A minibinder for the Bosea mobile element protein

The binder covers a mostly helical surface of the mobile element protein from Bosea, where a patch of nonpolar side chains lies among arginines and lysines. All structures and outcomes here are computed rather than measured, with the effect of each change inferred from a predicted interface.

Target sequence: MSQTKADLVREVLGELFSLASGQAPNAEDTAWVEQRIEPALALLARKNVIYIADAGAIADEAFDPLVAYLAQVCGPKFGRPRDFAARQAAEEELRLVQRIGTGTGALLTVDPGLRRRHPRSLTGQI

Starting binder, 63 residues: MSDIDILIKAFEREDAEEAAKEFQKFIKKNGSDEIKKYDLILQALFFDYFPDDAEEVIKKLKS

The predicted pose of the binder on its target:
Amino acid sequence: MSQTKADLVREVLGELFSLASGQAPNAEDTAWVEQRIEPALALLARKNVIYIADAGAIADEAFDPLVAYLAQVCGPKFGRPRDFAARQAAEEELRLVQRIGTGTGALLTVDPGLRRRHPRSLTGQI
Amino acid sequence: MSDIDILIKAFEREDAEEAAKEFQKFIKKNGSDEIKKYDLILQALFFDYFPDDAEEVIKKLKS
Repeated sequence: MSQTKADLVREVLGELFSLASGQAPNAEDTAWVEQRIEPALALLARKNVIYIADAGAIADEAFDPLVAYLAQVCGPKFGRPRDFAARQAAEEELRLVQRIGTGTGALLTVDPGLRRRHPRSLTGQI
Repeated sequence: MSDIDILIKAFEREDAEEAAKEFQKFIKKNGSDEIKKYDLILQALFFDYFPDDAEEVIKKLKS
């Protein structure tokens, strides 16, 4: 079973707006999130995190971690602070999905005790 | 290690000065065809790590 790009966009926007409540995403928000998918998949593939060849057919095992990853990438656009530890955790989840899918076929289980990483970024904007 | 991989690692350190420095080295060292080849990755790097500046930078790269 697989999920579509539209499913991914819907879930990411749901995550971003679920706690802010009352606000519904508009067409511009939807398009903006949609445009972030292909770049994100390309970067994840380049970093050897996971290889998703078709954004229109996302494996169920990868779907929730990918939603979490994109919610962190898109968060600042929608007023959510950056949480690099959460993004890194989602990356590790995706890495496990890829490793399990190519090796054992074992369950997609989050390793309890994943270490948080939050390097101290100083400042200056590009 | 490829130049794009070096750039990715620099962005992951979340140090804007280092990232900008490595990006300038990347642009200087690589021609427009090579930069265009990595368009999606460059978009991801700027929108992932420097969202406030990303639209301006990406627009300049595509012009």

The binder engages this surface mainly through its first and third helices. Each mutant is made from the baseline, the best design so far, and compared with it. Target residues are labelled as such, and all others belong to the binder.

The first mutant is D5W/L40F/F50I/D53M. D5 in helix 1 forms a salt bridge with target R46, and L40 in helix 3 rests on target P39 and A42. In the following loop, F50 grazes target R82 and D53 has no steady partner. Predicted affinity goes down sharply. No reliable pose emerges, so the lost salt bridge is only a possible cause.

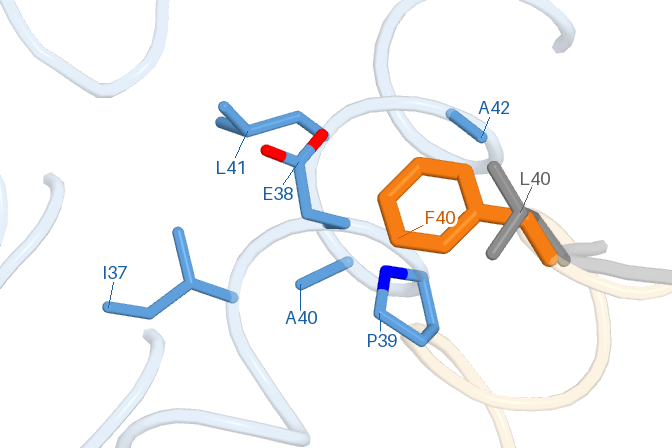
L40F superposed on the baseline pose near target P39 and A42, with the old side chain gray, the new one orange and target residues blue. The close-ups each come from a single predicted structure, whose polar contacts are dashed; some don't hold up in repeat predictions, and the text doesn't count them.

E14K/D52T/D53L replaces three acidic loop residues, of which only E14 holds a contact, against target F84. The modelled interface is much less stable, and the binder's placement becomes uncertain. Shedding negative charge may be costly against so basic a surface.

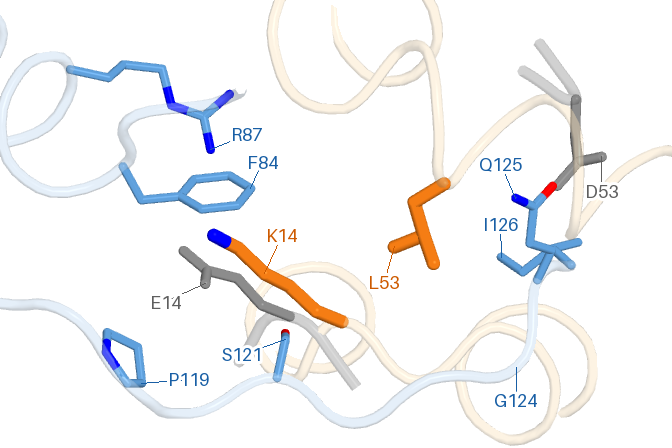
E14K and D53L superposed on the baseline pose, with target F84, R87 and Q125.

D5W/F11M/P51D changes the partner of target R46, a helix 1 phenylalanine without steady target contact, and the loop proline lying against target P76 and R82. Computed binding is far weaker, with no dependable pose. Losing either the salt bridge or the proline's rigidity could be responsible.

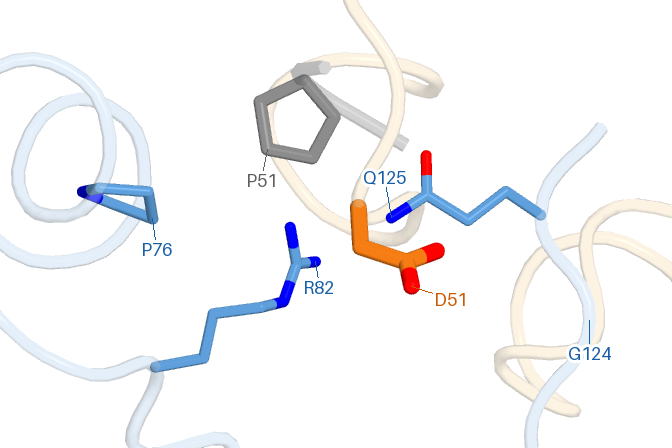
P51D superposed on the baseline pose beside target P76 and R82.

In A16D/Y38I/Q43K/Y49Q, A16 in helix 2 has no steady partner. Along helix 3, Y38 brushes target R46, Q43 meets target P39, and Y49 leans on target F84 and R87. Predicted affinity is greatly reduced. The pose is too uncertain for contacts to explain why.

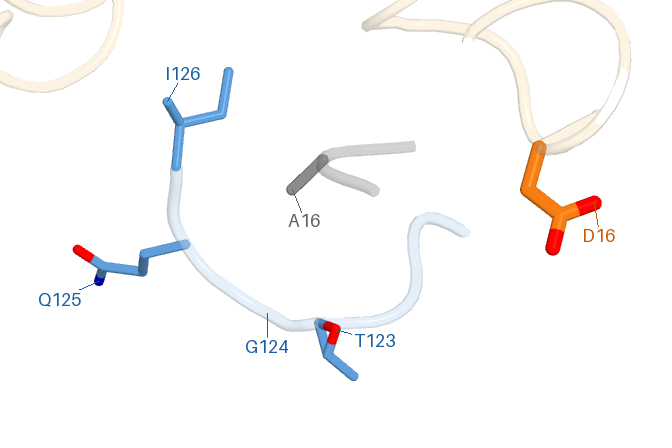
A16D superposed on the baseline pose, with target T123 through I126.

A16Y/Q43M/A44F again alters A16 and Q43, along with the helix 3 alanine that sits against target P39 and L43. The complex is predicted to bind much less tightly than the baseline. F44 additionally reaches target A40, Y69 and V73, but the pose shifts. Although S2 gains a hydrogen bond to target R46, M43 only skims the surface, L45 leaves target L43 and Y49 leaves target R87. The ring may be too bulky for the helix to seat properly.

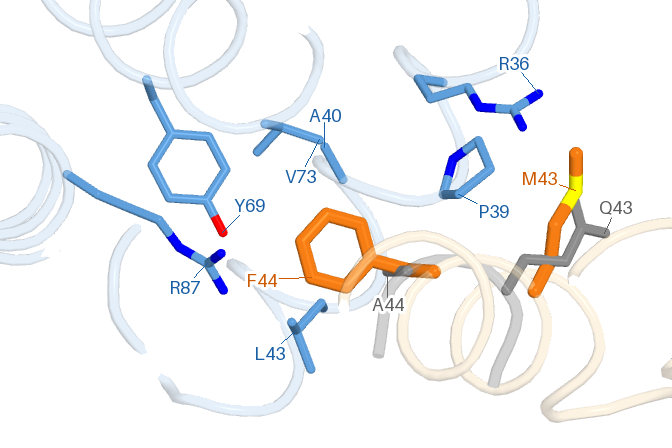
A44F and Q43M among target R36, P39, L43, Y69 and V73.

Next is M1S/E12D/F47V/D48W. M1 has no steady contact, E12 in helix 1 pairs with target K47, and F47 in helix 3 covers target W32 and R36. Its neighbor D48 touches target V73 and hydrogen-bonds to target Y69, with a backbone hydrogen bond to target R82. The replacements probably improve binding greatly, by prediction, and all four enter the baseline. In a shifted pose, W48 keeps the backbone bond and spreads across target Q72, V73, P76, R82, F84 and R87. V47 keeps the old partners, and D12 bridges target K47 and R87 despite the nearby acid of target E91. Y49 loses target R87 and P51 loses target R82. Burial of the broad indole is a likely source of the gain, though it is not isolated.

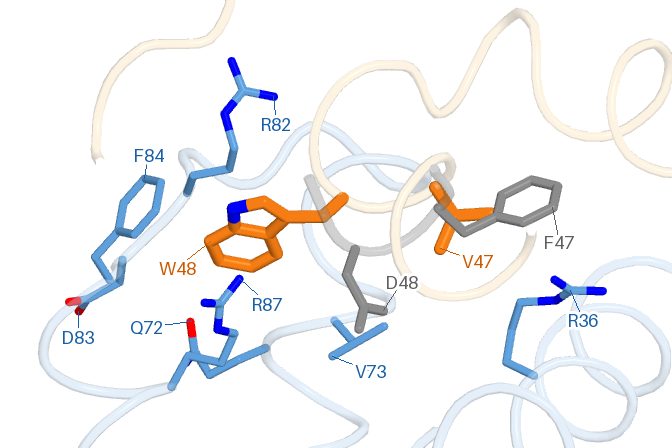
D48W and F47V with target R36, V73, R82, F84 and R87.

S1F/W48L/Y49N/P51M replaces that tryptophan, the unengaged S1, Y49 against target R82, and P51 against target P76 and K77. Predicted affinity falls steeply, and the binder finds no clear placement. Leucine may be too small to fill the indole's space.

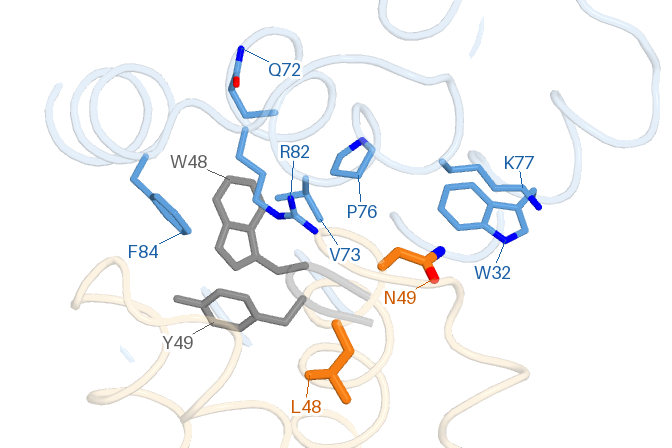
W48L and Y49N near target V73, P76, R82 and F84.

R13V/E14G/L40A/L45I changes two loop residues at target F84, which R13 only brushes, plus the leucines on target P39 and A42 (L40) and target L43 (L45). The modelled interface is less stable. I45 keeps its contact and D52 gains a salt bridge to target K77, but G14 and A40 scarcely reach their partners. Thinner packing plausibly accounts for the decline.

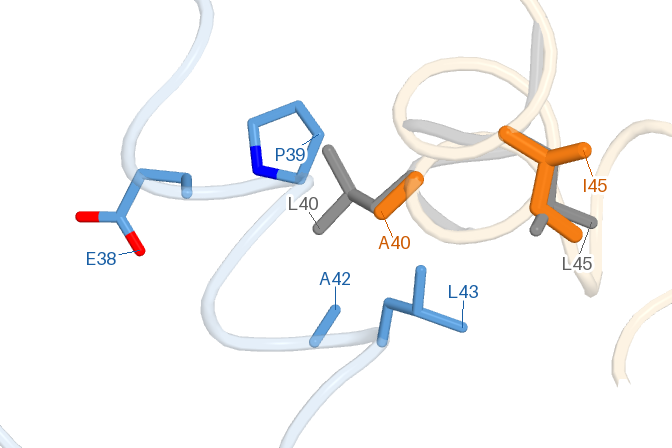
L40A and L45I beside target P39, A42 and L43.

S1D/I8D/L45M alters S1 and L45 together with I8, which nestles from helix 1 against target L43, R46 and K47. Computed binding is much weaker. D8 forms a salt bridge with target R46, I4 also meets that arginine, and M45 stays on target L43. The new charge pair apparently cannot make up for isoleucine's nonpolar packing.

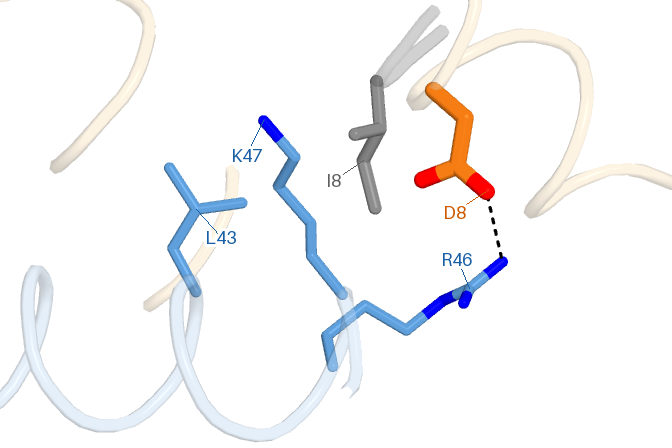
I8D with target L43, R46 and K47.

In A16E/Q43L/D52N, only Q43 starts with a steady contact, on target P39. Predicted affinity is improved, and this mutant becomes the baseline. Binder L43 stays on target P39, N52 hydrogen-bonds to target K77, and E55 in helix 4 gains a salt bridge with target R36. E16 has no steady partner. Leucine may suit the nonpolar proline ring better, but the new polar links could matter as much.

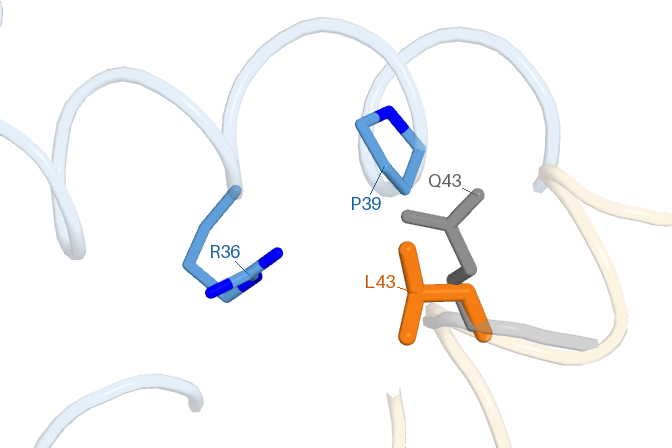
Q43L beside target R36 and P39.

E14N/L40D/Y49F changes the residues lying on target F84, on target P39 and A42, and on target R82, respectively. The complex is predicted to bind about as tightly as the baseline, which is retained. N14 still meets target F84, D40 keeps target P39, and F49 keeps only a backbone hydrogen bond to target R82. F11 loses its backbone bond to target R87. The surviving contacts seem sufficient, and the tyrosine hydroxyl looks dispensable.

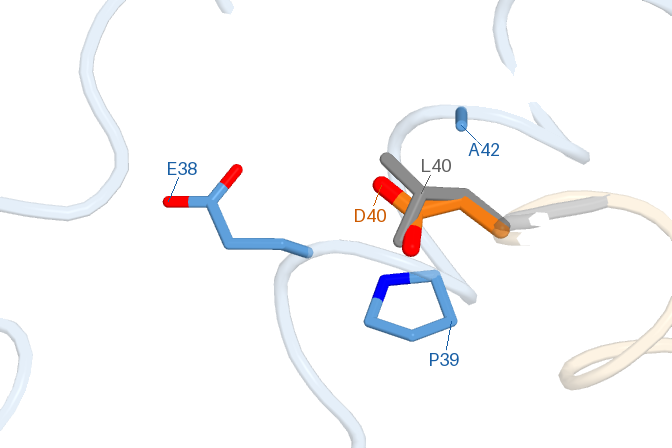
L40D near target E38, P39 and A42.

E14N/Q24E/D39R combines the same replacement at target F84 with changes in helices 2 and 3, at positions lacking steady contacts. The prediction is that it probably impairs binding. N14 holds its contact and E24 and R39 gain none, while F11 loses its bond to target R87 and Y49 its packing on target R82. The previous mutant tolerates similar losses, so the contacts give no clear explanation.

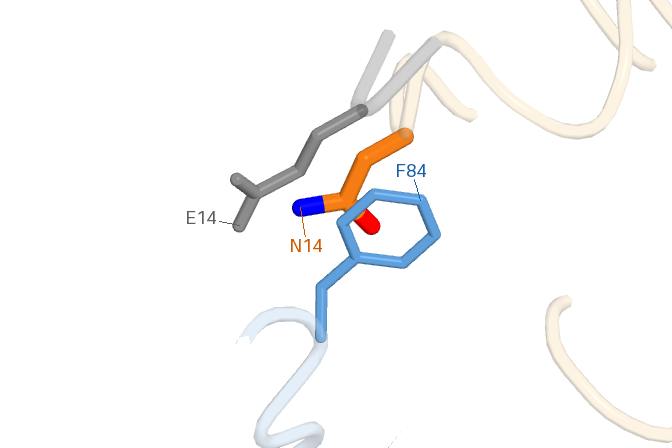
E14N beside target F84.

Y38K/L40Y/L45H/W48Y runs along helix 3, covering the light touch on target R46, the leucines on target P39, A42 and L43, and the tryptophan's site. Predicted affinity drops a long way, leaving no trustworthy pose. A smaller ring at 48 and a more polar side chain at 45 are both plausible causes.

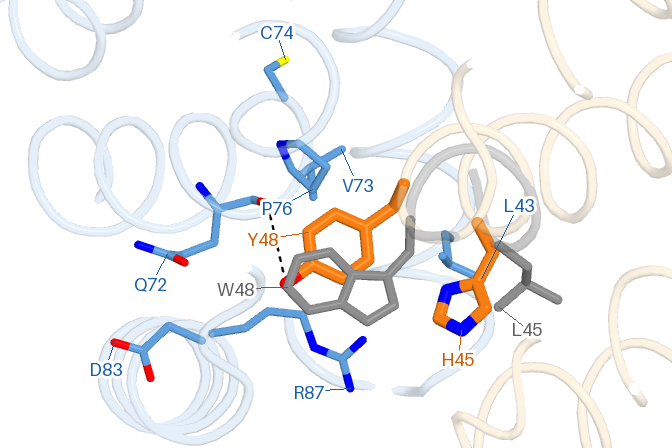
W48Y and L45H with target L43, V73, P76 and R87.

D5Y/L43Y/P51I replaces the acid paired with target R46, the binder leucine on target P39, and the proline on target P76 and K77. The modelled interface is far less stable, and its geometry is unresolved. Suspicion again falls on D5 and P51, though neither changes alone.

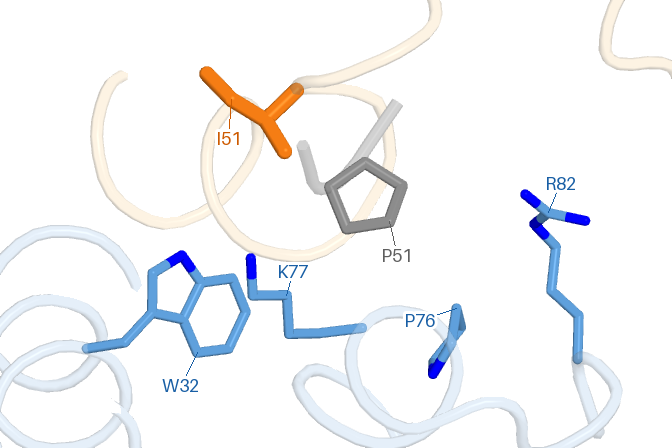
P51I superposed on the baseline pose near target W32, P76, K77 and R82.

In F11V/E14L/W48F/N52Y, the tryptophan changes along with F11, backbone-bonded to target R87, E14 on target F84, and N52, bonded to target K77. Computed binding is far weaker, without a credible pose. An aromatic ring alone may not be enough at 48, although the other replacements could share the blame.

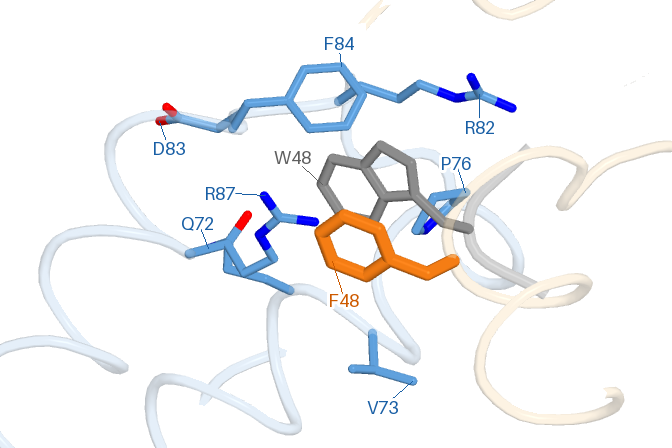
W48F among target V73, P76, R82, F84 and R87.

F11L/A44G/P51A trims F11 by target R87, A44 on target P39 and L43, and P51 on target P76 and K77. Predicted affinity is strongly reduced. L11 and G44 make only glancing contacts, and A51 retains just target P76. Y49 stops packing against target R82, and N52 loses its bond to target K77. Removing alanine's methyl and proline's ring probably loosens both packing and backbone.

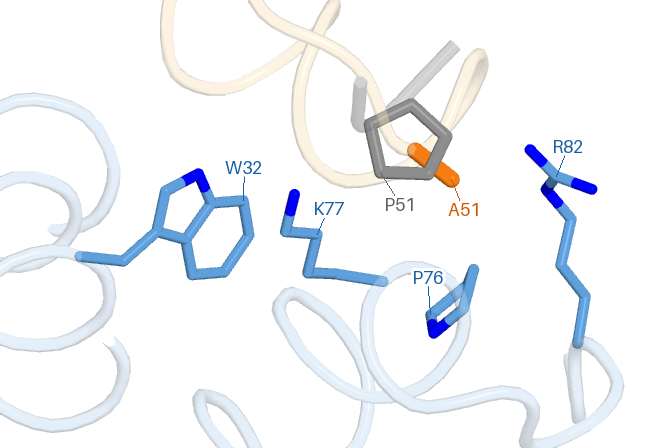
P51A with target W32, P76, K77 and R82.

K9A/S32A/V47Y/W48Y changes two helical residues without steady contacts, V47 on target W32 and R36, and the tryptophan. The complex is expected to bind much less tightly than the baseline. Y47 adds a hydrogen bond to target R36, and E14 and E16 gain salt bridges to target R87 and R82, respectively. Y48, however, no longer covers target P76, D83 or F84, suggesting that added polar links cannot replace the indole's reach.

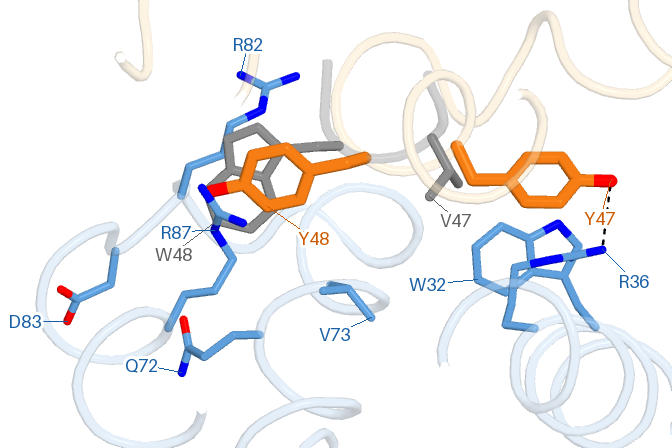
W48Y and V47Y with target W32, R36, V73, R82 and R87.

The best design overall carries M1S/E12D/A16E/Q43L/F47V/D48W/D52N. Its interface is confidently modelled, and it is predicted to bind far better than the start.

Final binder: SSDIDILIKAFDREDEEEAAKEFQKFIKKNGSDEIKKYDLILLALFVWYFPNDAEEVIKKLKS

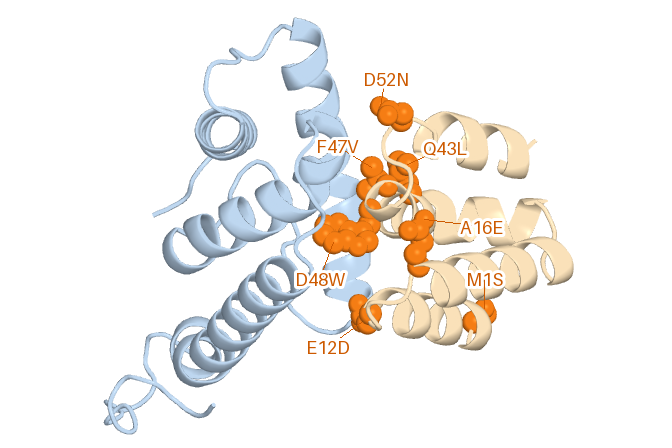
The final complex, with the target pale blue, the binder pale orange and side chains that differ from the start as orange spheres.

The predictions favor tryptophan at 48, spanning target V73, P76, R82, F84 and R87. Every mutant with leucine, phenylalanine or tyrosine there fares much worse. They also favor nonpolar I8, I41 and L45 around target L43, a small alanine at 44, leucine at 43 on target P39, valine at 47 by target W32, and proline at 51 against target P76. Around this core, the preferred design meets the basic side chains with acids or a hydrogen-bonding amide: D5 with target R46, D12 with target K47 and R87, E55 with target R36, and N52 with target K77. Positions 14, 40 and 49 allow some variation.

Since every mutant combines replacements, these preferences remain inferences. With that caution, the predictions argue against shrinking W48, putting an acid at 8, placing a bulky ring or glycine at 44, giving up D5 or P51, and stripping several acids from the binder's loops.